Minibinder mutants against the C1q domain-containing protein of Pelosinus sp. UFO1

The target is a C1q domain-containing protein from the bacterium Pelosinus sp. UFO1, and the chain modelled here may be only one domain of it. C1q domains are compact folds built from β-strands. The binder is a minibinder of 63 residues.

Target sequence: MSRTVNITEEIIVVSEGKKDIGKLAFLGNDGKFDPSVIPMQSVSISQCGVNMSADLSIPNDAWTNVTWGKKEYDSAQICNSDQKGFTVDADGLYLIEASVCFEINATGVRYIGITKNGSFIANQDLLAAPQLYYSYLPVQYVGRLKKGDVLQIYVYQSSGGALAVLSAPHGGIDQAHADGGGQPRFTLTQLSN

Starting binder sequence: MKKEEIIVSFEYKGKEYSITFMAEEDDDGNFTVKPMRSEHAAEVQYFYSNLSLLALFAFIKFS

Co-folded model of the target and the binder:
């Protein structure tokens, strides 16, 4: 079964409710969704968001835990000090979102996955890397998490050699587009208790 | 397990785009989404997270 969602060119950061049905929600300048586009209203929520501080070389044929060296926000020590993931601070319903951008290479496959306590709970694959384009892989998950759950982002590539995952300032990604959605990012947002 | 293809269609800078996502709910009520195709134009790749999130929320149908 499939259906089409037609976006009428309107992009929003803040929702005004039913007036904005069918519009595309963007992250705000702080890298977070505005509360108006999240189904939870006016509550203290757990949230954490990180970016990469430098390009990361990914070995060929090896799942690699992405290191997130730049903390943008953290409501409650959710971001682990080893920069390798989050530890959930409260039980609840959560949105997990991550994305990476591999440097241009047309060979092999690319994967991204979210792990919870060492087990994959979501993944995305790219079986044929585009010639002349960056390989942008997002992954998202909505579900219940418990306090103490450890969340990590793993990537895999099989180009035949080492391949970089690019950080926004140094990765060759257009800087004008980096602050909205193109910059590699890992976020956790509580949607309800 | 429930699955649905969500086709996100939009116009950007005078061009029309159509990106297909597969949204899934597992037996425990957890939700994921992924694009079905990987060759999307470079000029919209920066929107991928927002597009996939739209597809996911359309599937979940928050009340």

The site on the target combined the strand at its N-terminus (Ser2 to Val5), strand residues around Glu97, Gln124, Leu126, Tyr136, Pro138, Gln140 and Tyr141, and loops around Pro130, Tyr133 and Gly172 to Gly182. It was mostly apolar and aromatic, with exposed backbone and a few charges such as Arg3 and Glu97. The starting binder met it with three elements. Its strand 1 paired backbone to backbone with the target's N-terminal strand, its strand 3 ran beside target residues Gln124 and Tyr141 to Gly143, and its helix 1 covered the middle. All structures and binding effects described here were computed with a model; none was measured. "The template" means the best design at that point, and each mutant was compared with it.

The first mutant carried F62N. Binding-wise, the F62N variant was predicted to be unchanged, and the template stayed as it was. Position 62 lies in the loop at the binder's C-terminal end, where Phe62 had no lasting contact with the target. Asn62 rested against the target's Arg3. One new contact at the edge of the interface apparently added little.

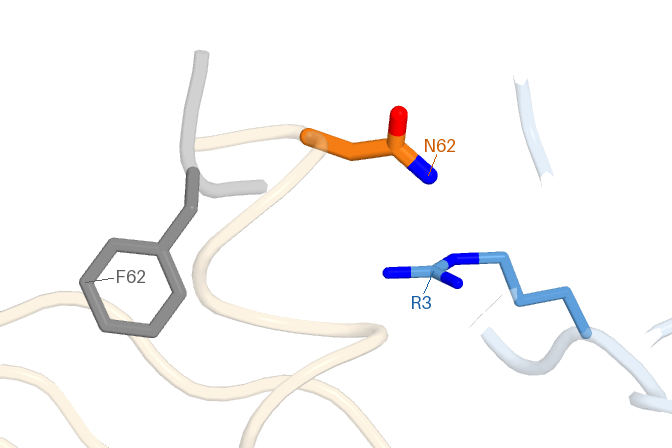
F62N near the target's Arg3, with the old side chain in gray, the new one in orange and the target in blue; the old binder is laid onto the new pose. Throughout, dashed lines are the polar contacts of just the one model drawn; the text follows the consensus of the predictions, so the two can differ.

The next mutant carried S9N. The S9N variant probably binds about as strongly as the template, by the model's estimate, so the template was kept. Ser9 sits in strand 1 and paired through its backbone with the target's Val5 and Ile7. Asn9 kept that pairing and added a hydrogen bond to the target's Asn6, while the binder's Ser49 gained one to Glu97. The unchanged backbone pairing may be what matters most here, with the side chain secondary.

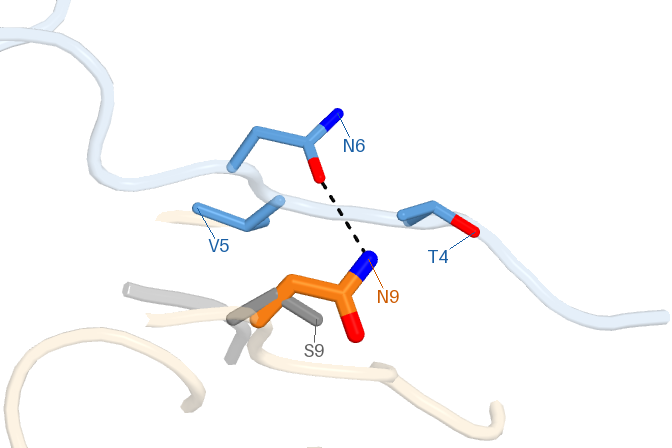
S9N in strand 1, shown with target residues Thr4, Val5 and Asn6.

Next came Y46H. Binder with Y46H: predicted to be a stronger hit than the template, so it became the new template. Tyr46, in helix 1, had packed on the target's His177 and Gly182 and shared a backbone hydrogen bond with Gly182. His46 packed on Tyr136 and Gly172 instead, and the binder's Glu43 came to rest on Tyr133. Histidine is smaller than tyrosine but still aromatic, which may suit a surface made of a tyrosine and a glycine loop.

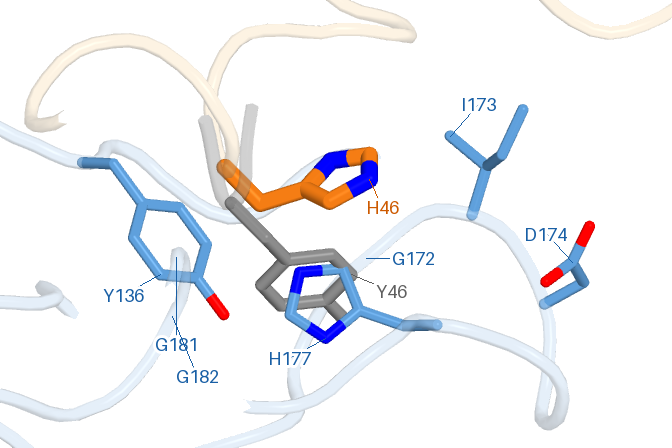
Y46H in helix 1, shown with target residues including Tyr136, Gly172, His177 and Gly182.

N30A was then made on the Y46H template. Binding-wise, the N30A variant was predicted to be impaired, and the template was retained. Asn30, in strand 3, had hydrogen bonds to the target's Tyr141 and to the backbone of Arg144, and packed on Tyr141 and Gly143. Ala30 kept only the packing on Tyr141, and the binder's Leu54 lost its contact with Val5. Alanine has no polar group in its side chain, so the lost hydrogen bonds probably account for some of the drop.

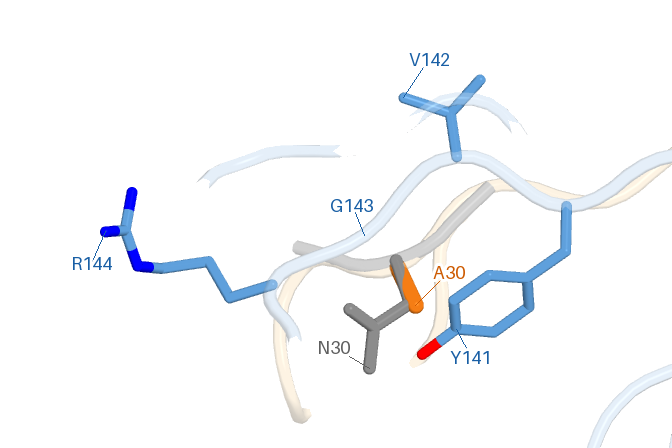
N30A in strand 3, shown with target residues Tyr141, Val142, Gly143 and Arg144.

The next mutant combined H40G, A42E, H46S and N50S. The H40G, A42E, H46S, N50S variant probably binds far less strongly than the template, according to the model, and was dropped. In the template, His40 grazed the target's Leu127 to Pro130, Ala42 packed on Pro130 and Tyr133, His46 on Tyr136 and Gly172, and Asn50 on Phe26. The model could not place the mutant reliably, so its new contacts cannot be read. Three of the four mutations shortened a side chain that touched the target, which may have thinned the interface, but no single one can be blamed.

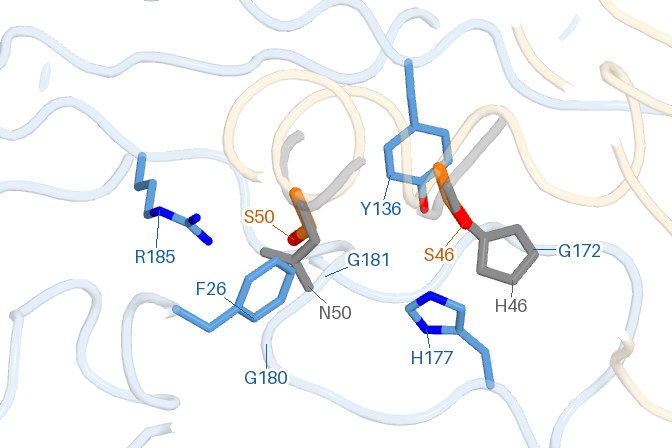
H46S and N50S, with the mutant laid onto the earlier design's pose, near target residues including Phe26, Tyr136, Gly172 and His177.

S49P followed. Binder with S49P: predicted to be a far weaker hit than the template, which was left in place. Ser49, in helix 1, made a hydrogen bond from its backbone to the target's Gln140. With Pro49 the model found no dependable placement. Proline has no backbone N–H and tends to disturb a helix, so it was probably a poor fit for this position.

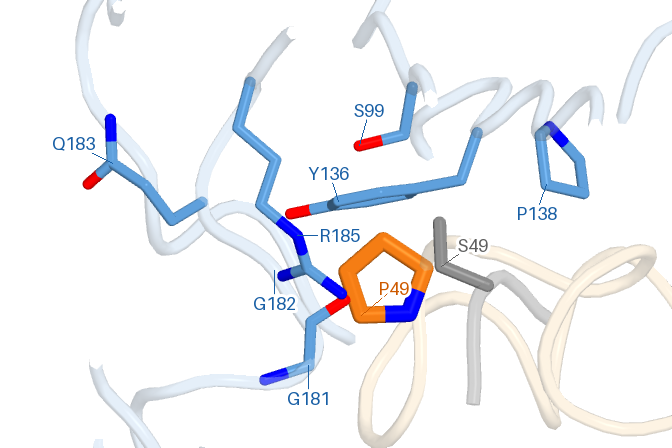
S49P in helix 1, with the mutant laid onto the earlier design's pose, near target residues including Tyr136, Pro138 and Gly182.

The next mutant carried P35I. Binding-wise, the P35I variant was predicted to be greatly improved, and it became the template. Pro35, in strand 3, had only brushed the target's Gln124 and Leu126. Ile35 made a backbone hydrogen bond to Gln124 and packed on Gln124, Leu126 and Pro138. Nearby, the binder's Lys34 gained a hydrogen bond to Asn123 and Glu5 gained one to Ser2. Isoleucine suits a β-strand and offers a greasy side chain to an apolar patch, a likely reason for the gain.

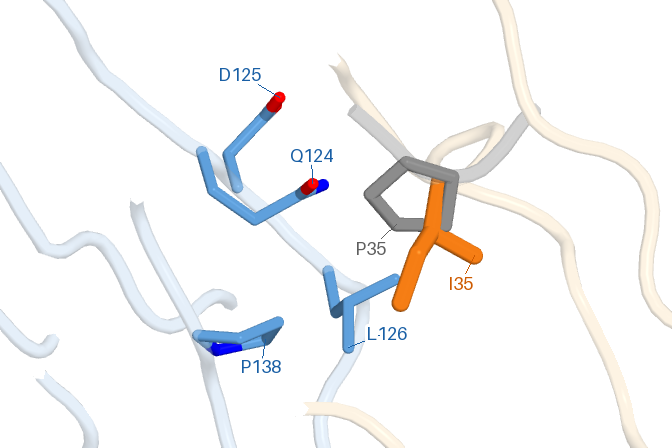
P35I in strand 3, shown with target residues Gln124, Asp125, Leu126 and Pro138.

N30A was repeated on this new template. The N30A variant probably binds far less strongly than the template, again as a computed estimate, and was not carried forward. Asn30 still had its hydrogen bond to the target's Tyr141 and its packing on Tyr141 and Gly143. This time the model gave no trustworthy placement for the mutant. The same mutation had now hurt in two backgrounds, which strengthens the inference that a polar side chain is needed beside Tyr141.

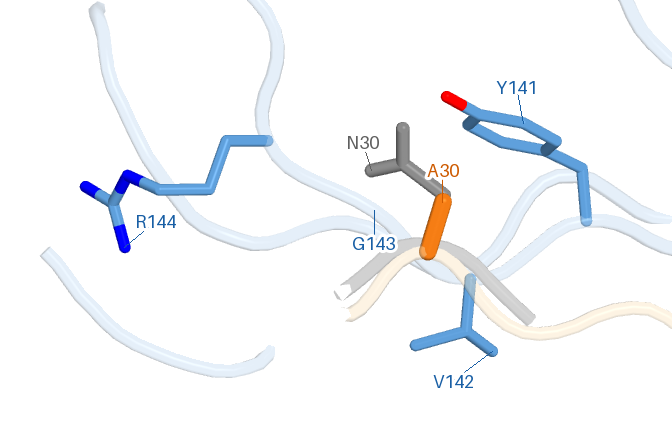
N30A on the newer template, with the mutant laid onto the earlier design's pose, near target residues Tyr141, Val142, Gly143 and Arg144.

Next was Y48L. Binder with Y48L: predicted to be a weaker hit than the template, which did not change. Tyr48, in helix 1, packed on the target's Leu126 and Pro138. Leu48 packed on Tyr136 and Pro138. The binder's Gln45 gained a hydrogen bond to the backbone of Tyr134 and Leu53 reached Phe33, but Ile35 lost Leu126 and Phe57 lost Leu95. Leucine is greasy too, so what the site missed may have been the broad aromatic ring.

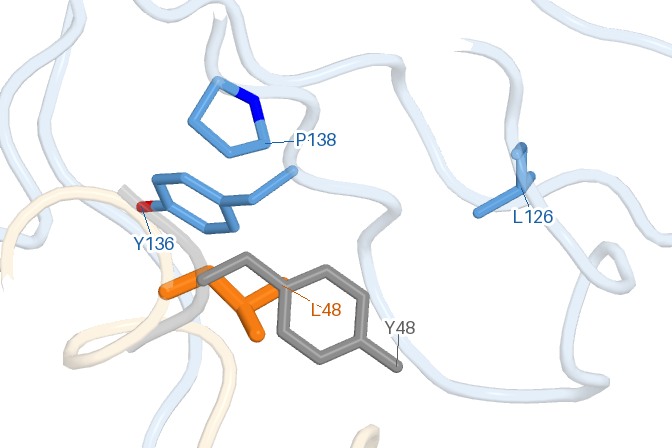
Y48L in helix 1, shown with target residues Leu126, Tyr136 and Pro138.

Q45R came after it. Binding-wise, the Q45R variant was predicted to be severely impaired, and the template stood. Gln45, in helix 1, packed on the target's Tyr136 and its side chain formed a hydrogen bond to that residue's backbone. The Arg45 mutant had no placement that could be trusted. Arginine is longer than glutamine and positively charged, and either property may have been unwelcome in this spot.

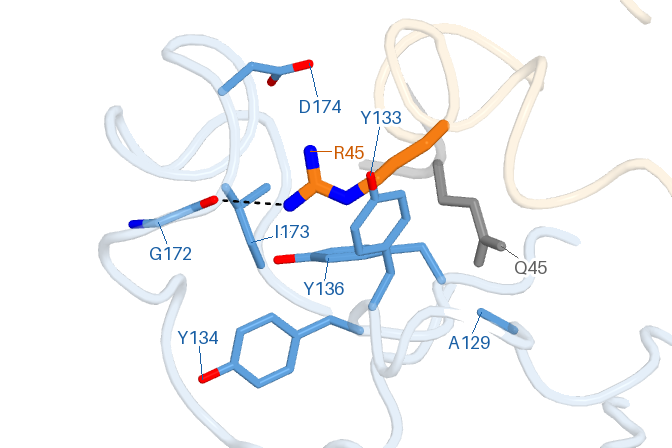
Q45R in helix 1, shown with target residues including Tyr133, Tyr134, Tyr136 and Gly172.

The next mutant combined F10W, R37V, N50L and L56Y. The F10W, R37V, N50L, L56Y variant probably binds far less strongly than the template, in the model's view, and went no further. Phe10 had packed on the target's Ile7. Arg37 had a salt bridge with Asp125, a hydrogen bond to Tyr111 and packing on Leu127. Asn50 and Leu56 made only light contacts, the first near Phe26 and the second near Gln140 and Val142. No reliable placement emerged. Valine cannot replace arginine's charge, so R37V is a plausible contributor, but the four mutations were never separated.

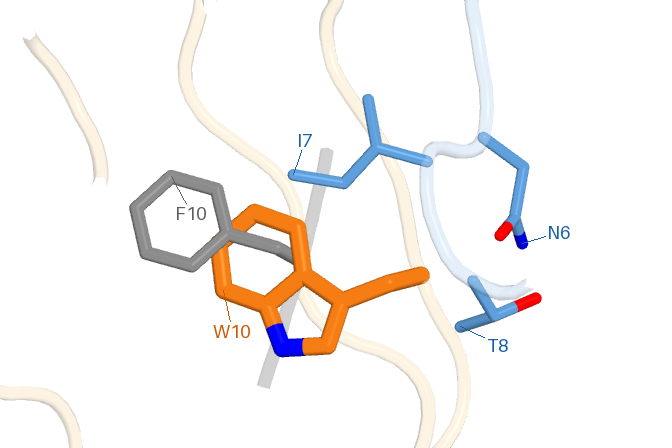
F10W in strand 1, with the mutant laid onto the earlier design's pose, near target residues Asn6, Ile7 and Thr8.

Another combination was S9N, A42E, H46G and A58V. Binder with S9N, A42E, H46G, A58V: predicted to be a far weaker hit than the template, which was kept. The binder shifted on the target. Asn9 kept its backbone pairing, but Glu42 lost Ala42's packing on Pro130 and Tyr133. Gly46 merely skimmed Leu27, where His46 had packed on Tyr136, the Gly171 and Gly172 loop and His177. Val58 packed on Ile7 in place of Ala58's backbone hydrogen bond to Arg3. Elsewhere, Ile35 lost Leu126 and Gln45 lost Tyr136. Glycine has no side chain to replace the histidine ring, which may have contributed, though the shares cannot be divided. S9N had made little difference alone, in an earlier background.

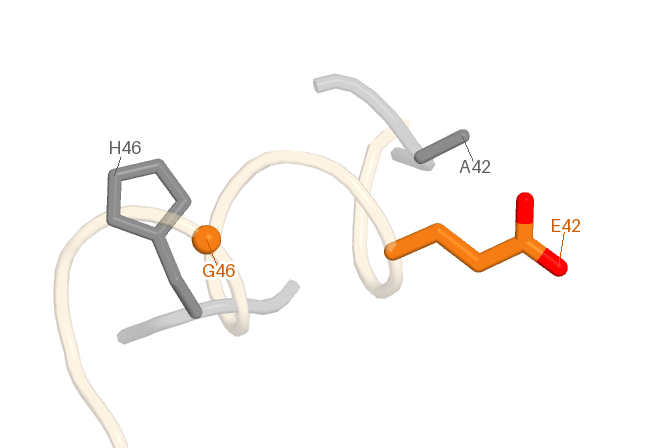
H46G and A42E, with the old binder laid onto the new pose; no target residue lies close enough to be drawn.

I35L came next. Binding-wise, the I35L variant was predicted to be essentially unchanged, so the template remained. Leu35 kept Ile35's backbone hydrogen bond to the target's Gln124 and its packing on Gln124 and Pro138, but lost Leu126. The binder's Gln45 moved its contacts to Tyr134 and Ser135, while Asn30 lost Gly143, Ala42 lost Pro130 and Tyr48 lost Leu126. Leucine and isoleucine are equally greasy and alike in size, which probably explains the similar result.

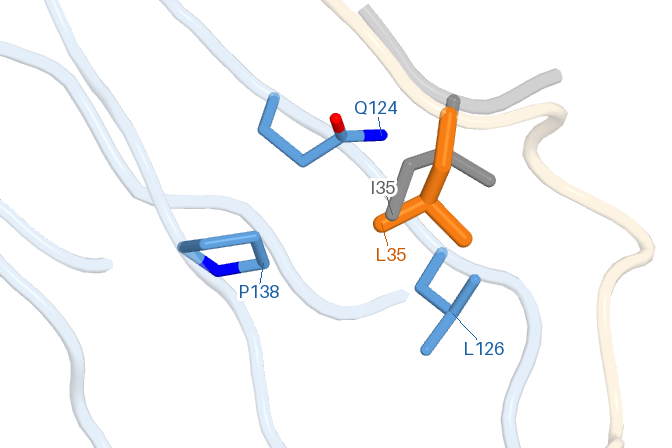
I35L in strand 3, shown with target residues Gln124, Leu126 and Pro138.

The following mutant combined S9V, V33Y, A42T and L54F. The S9V, V33Y, A42T, L54F variant probably binds far less strongly than the template, as modelled, and was discarded. Ser9 had paired through its backbone with the target's Val5, Val33 had lightly touched Gln124 and Gln140, Ala42 had packed on Pro130 and Tyr133, and Leu54 had packed on Val5, Ile7 and Ile11. The model reached no firm placement. Tyrosine and phenylalanine are bulkier than the residues they replaced and may have crowded the interface, but the contacts do not show which mutation mattered.

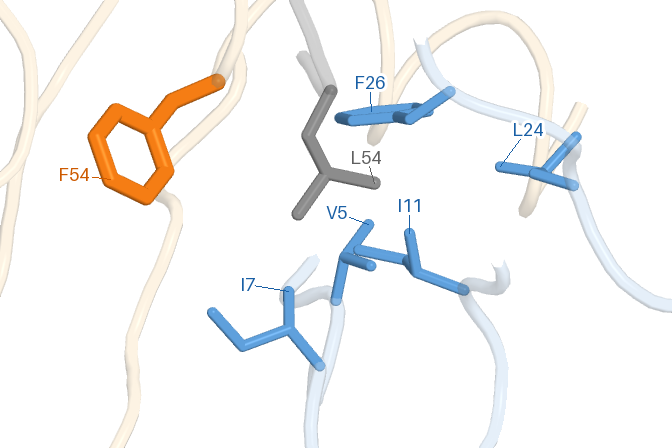
L54F in helix 1, with the mutant laid onto the earlier design's pose, near target residues including Val5, Ile7 and Phe26.

E4Q was then tried. Binder with E4Q: predicted to be a comparable hit to the template, which was not replaced. Glu4, in strand 1, had a salt bridge with the target's Arg3 and packed on it. Gln4 is neutral, so the salt bridge went, but the packing stayed. The binder's Ile6 lost its own contact with Arg3. The charge pair seems to have been worth little on its own.

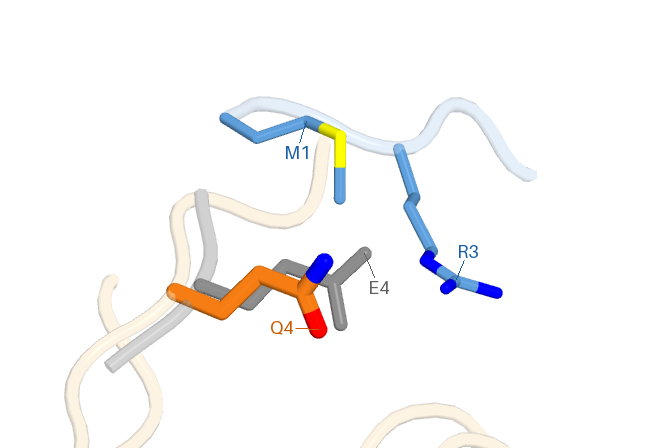
E4Q in strand 1, shown with target residues Met1 and Arg3.

The next mutant combined A41R, A42G, Q45E and L53S. Binding-wise, the A41R, A42G, Q45E, L53S variant was predicted to be improved, and it became the template. Ala41, in a loop, had no lasting contact, whereas Arg41 packed on the target's Leu126 and Pro130 and formed a hydrogen bond to the backbone of Leu127. Gly42 kept only light contacts around Pro130 and Tyr133. Glu45 retained Gln45's packing on Tyr136 and the hydrogen bond to its backbone. Ser53 exchanged Leu53's packing on Leu27 and Leu95 for hydrogen bonds to Glu97 and Gln140. Small losses came with this, including Ser49's hydrogen bond to Glu97. Arginine's reach probably helped at position 41, but the mutations were tested only together.

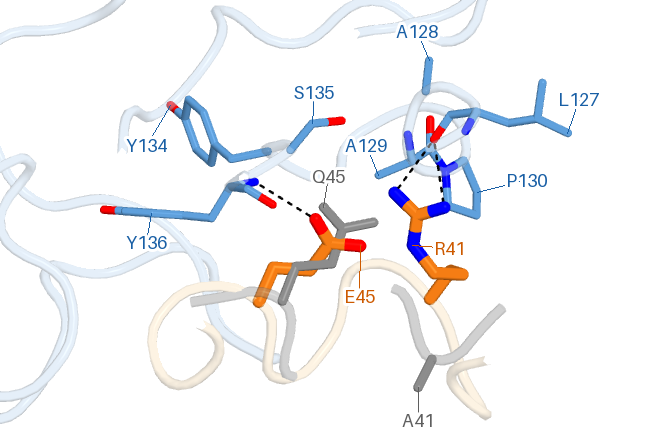
Q45E and A41R, shown with target residues including Leu127, Pro130, Tyr134 and Tyr136.

That mutant was the best design overall, and it was predicted to bind far better than the starting binder. It carries Y46H, P35I, A41R, A42G, Q45E and L53S, and the model placed it with confidence.

Final binder sequence: MKKEEIIVSFEYKGKEYSITFMAEEDDDGNFTVKIMRSEHRGEVEHFYSNLSSLALFAFIKFS

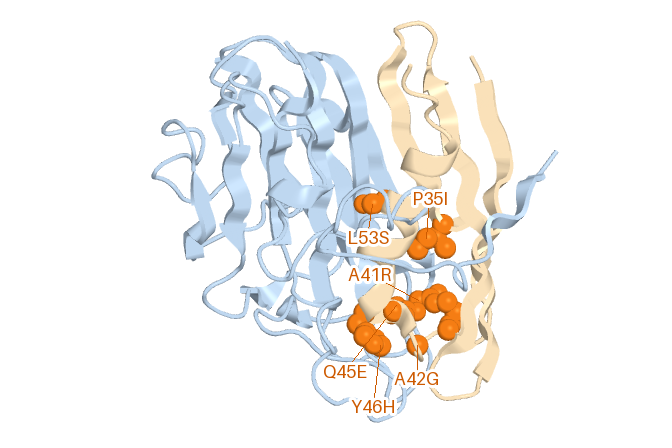
The whole final complex, with the target in pale blue, the binder in pale orange and the side chains that differ from the start as orange spheres.

Taken together, the predictions favor a binder that keeps its backbone pairing along the target's N-terminal strand and fills the apolar patch at Leu126 and Pro138. Binder residues Glu5 and Ile7 carry the pairing, although neither was mutated. Nearby side chains looked more forgiving: Asn was tolerated at position 9 and Gln at position 4, so the salt bridge to Arg3 seems optional. Position 62 was also tolerant.

In strand 3, position 35 favors a greasy side chain, with Ile and Leu about equal and both expected to be better than Pro. Position 30 favors Asn, whose hydrogen bond reaches the target's Tyr141; Ala was predicted to be worse both times.

In helix 1, position 48 favors Tyr over Leu against Leu126 and Pro138, and position 46 favors His over Tyr. Ser and Gly at 46 appeared only in combinations that failed, so they are doubtful rather than excluded. Position 45 favors a side chain of Gln's size that can hydrogen bond to the backbone of Tyr136. Glu kept that contact within a successful combination, while Arg is best avoided. Position 49 should not be Pro.

Arg41, Gly42 and Ser53 are promising only as part of the group that included Glu45. Glu and Thr at position 42 appeared only in failed groups. Changes at positions 10, 33, 37, 40, 50, 54, 56 and 58 were likewise seen only in failed groups, so the cautious choice is to leave those residues alone until each has been tested singly.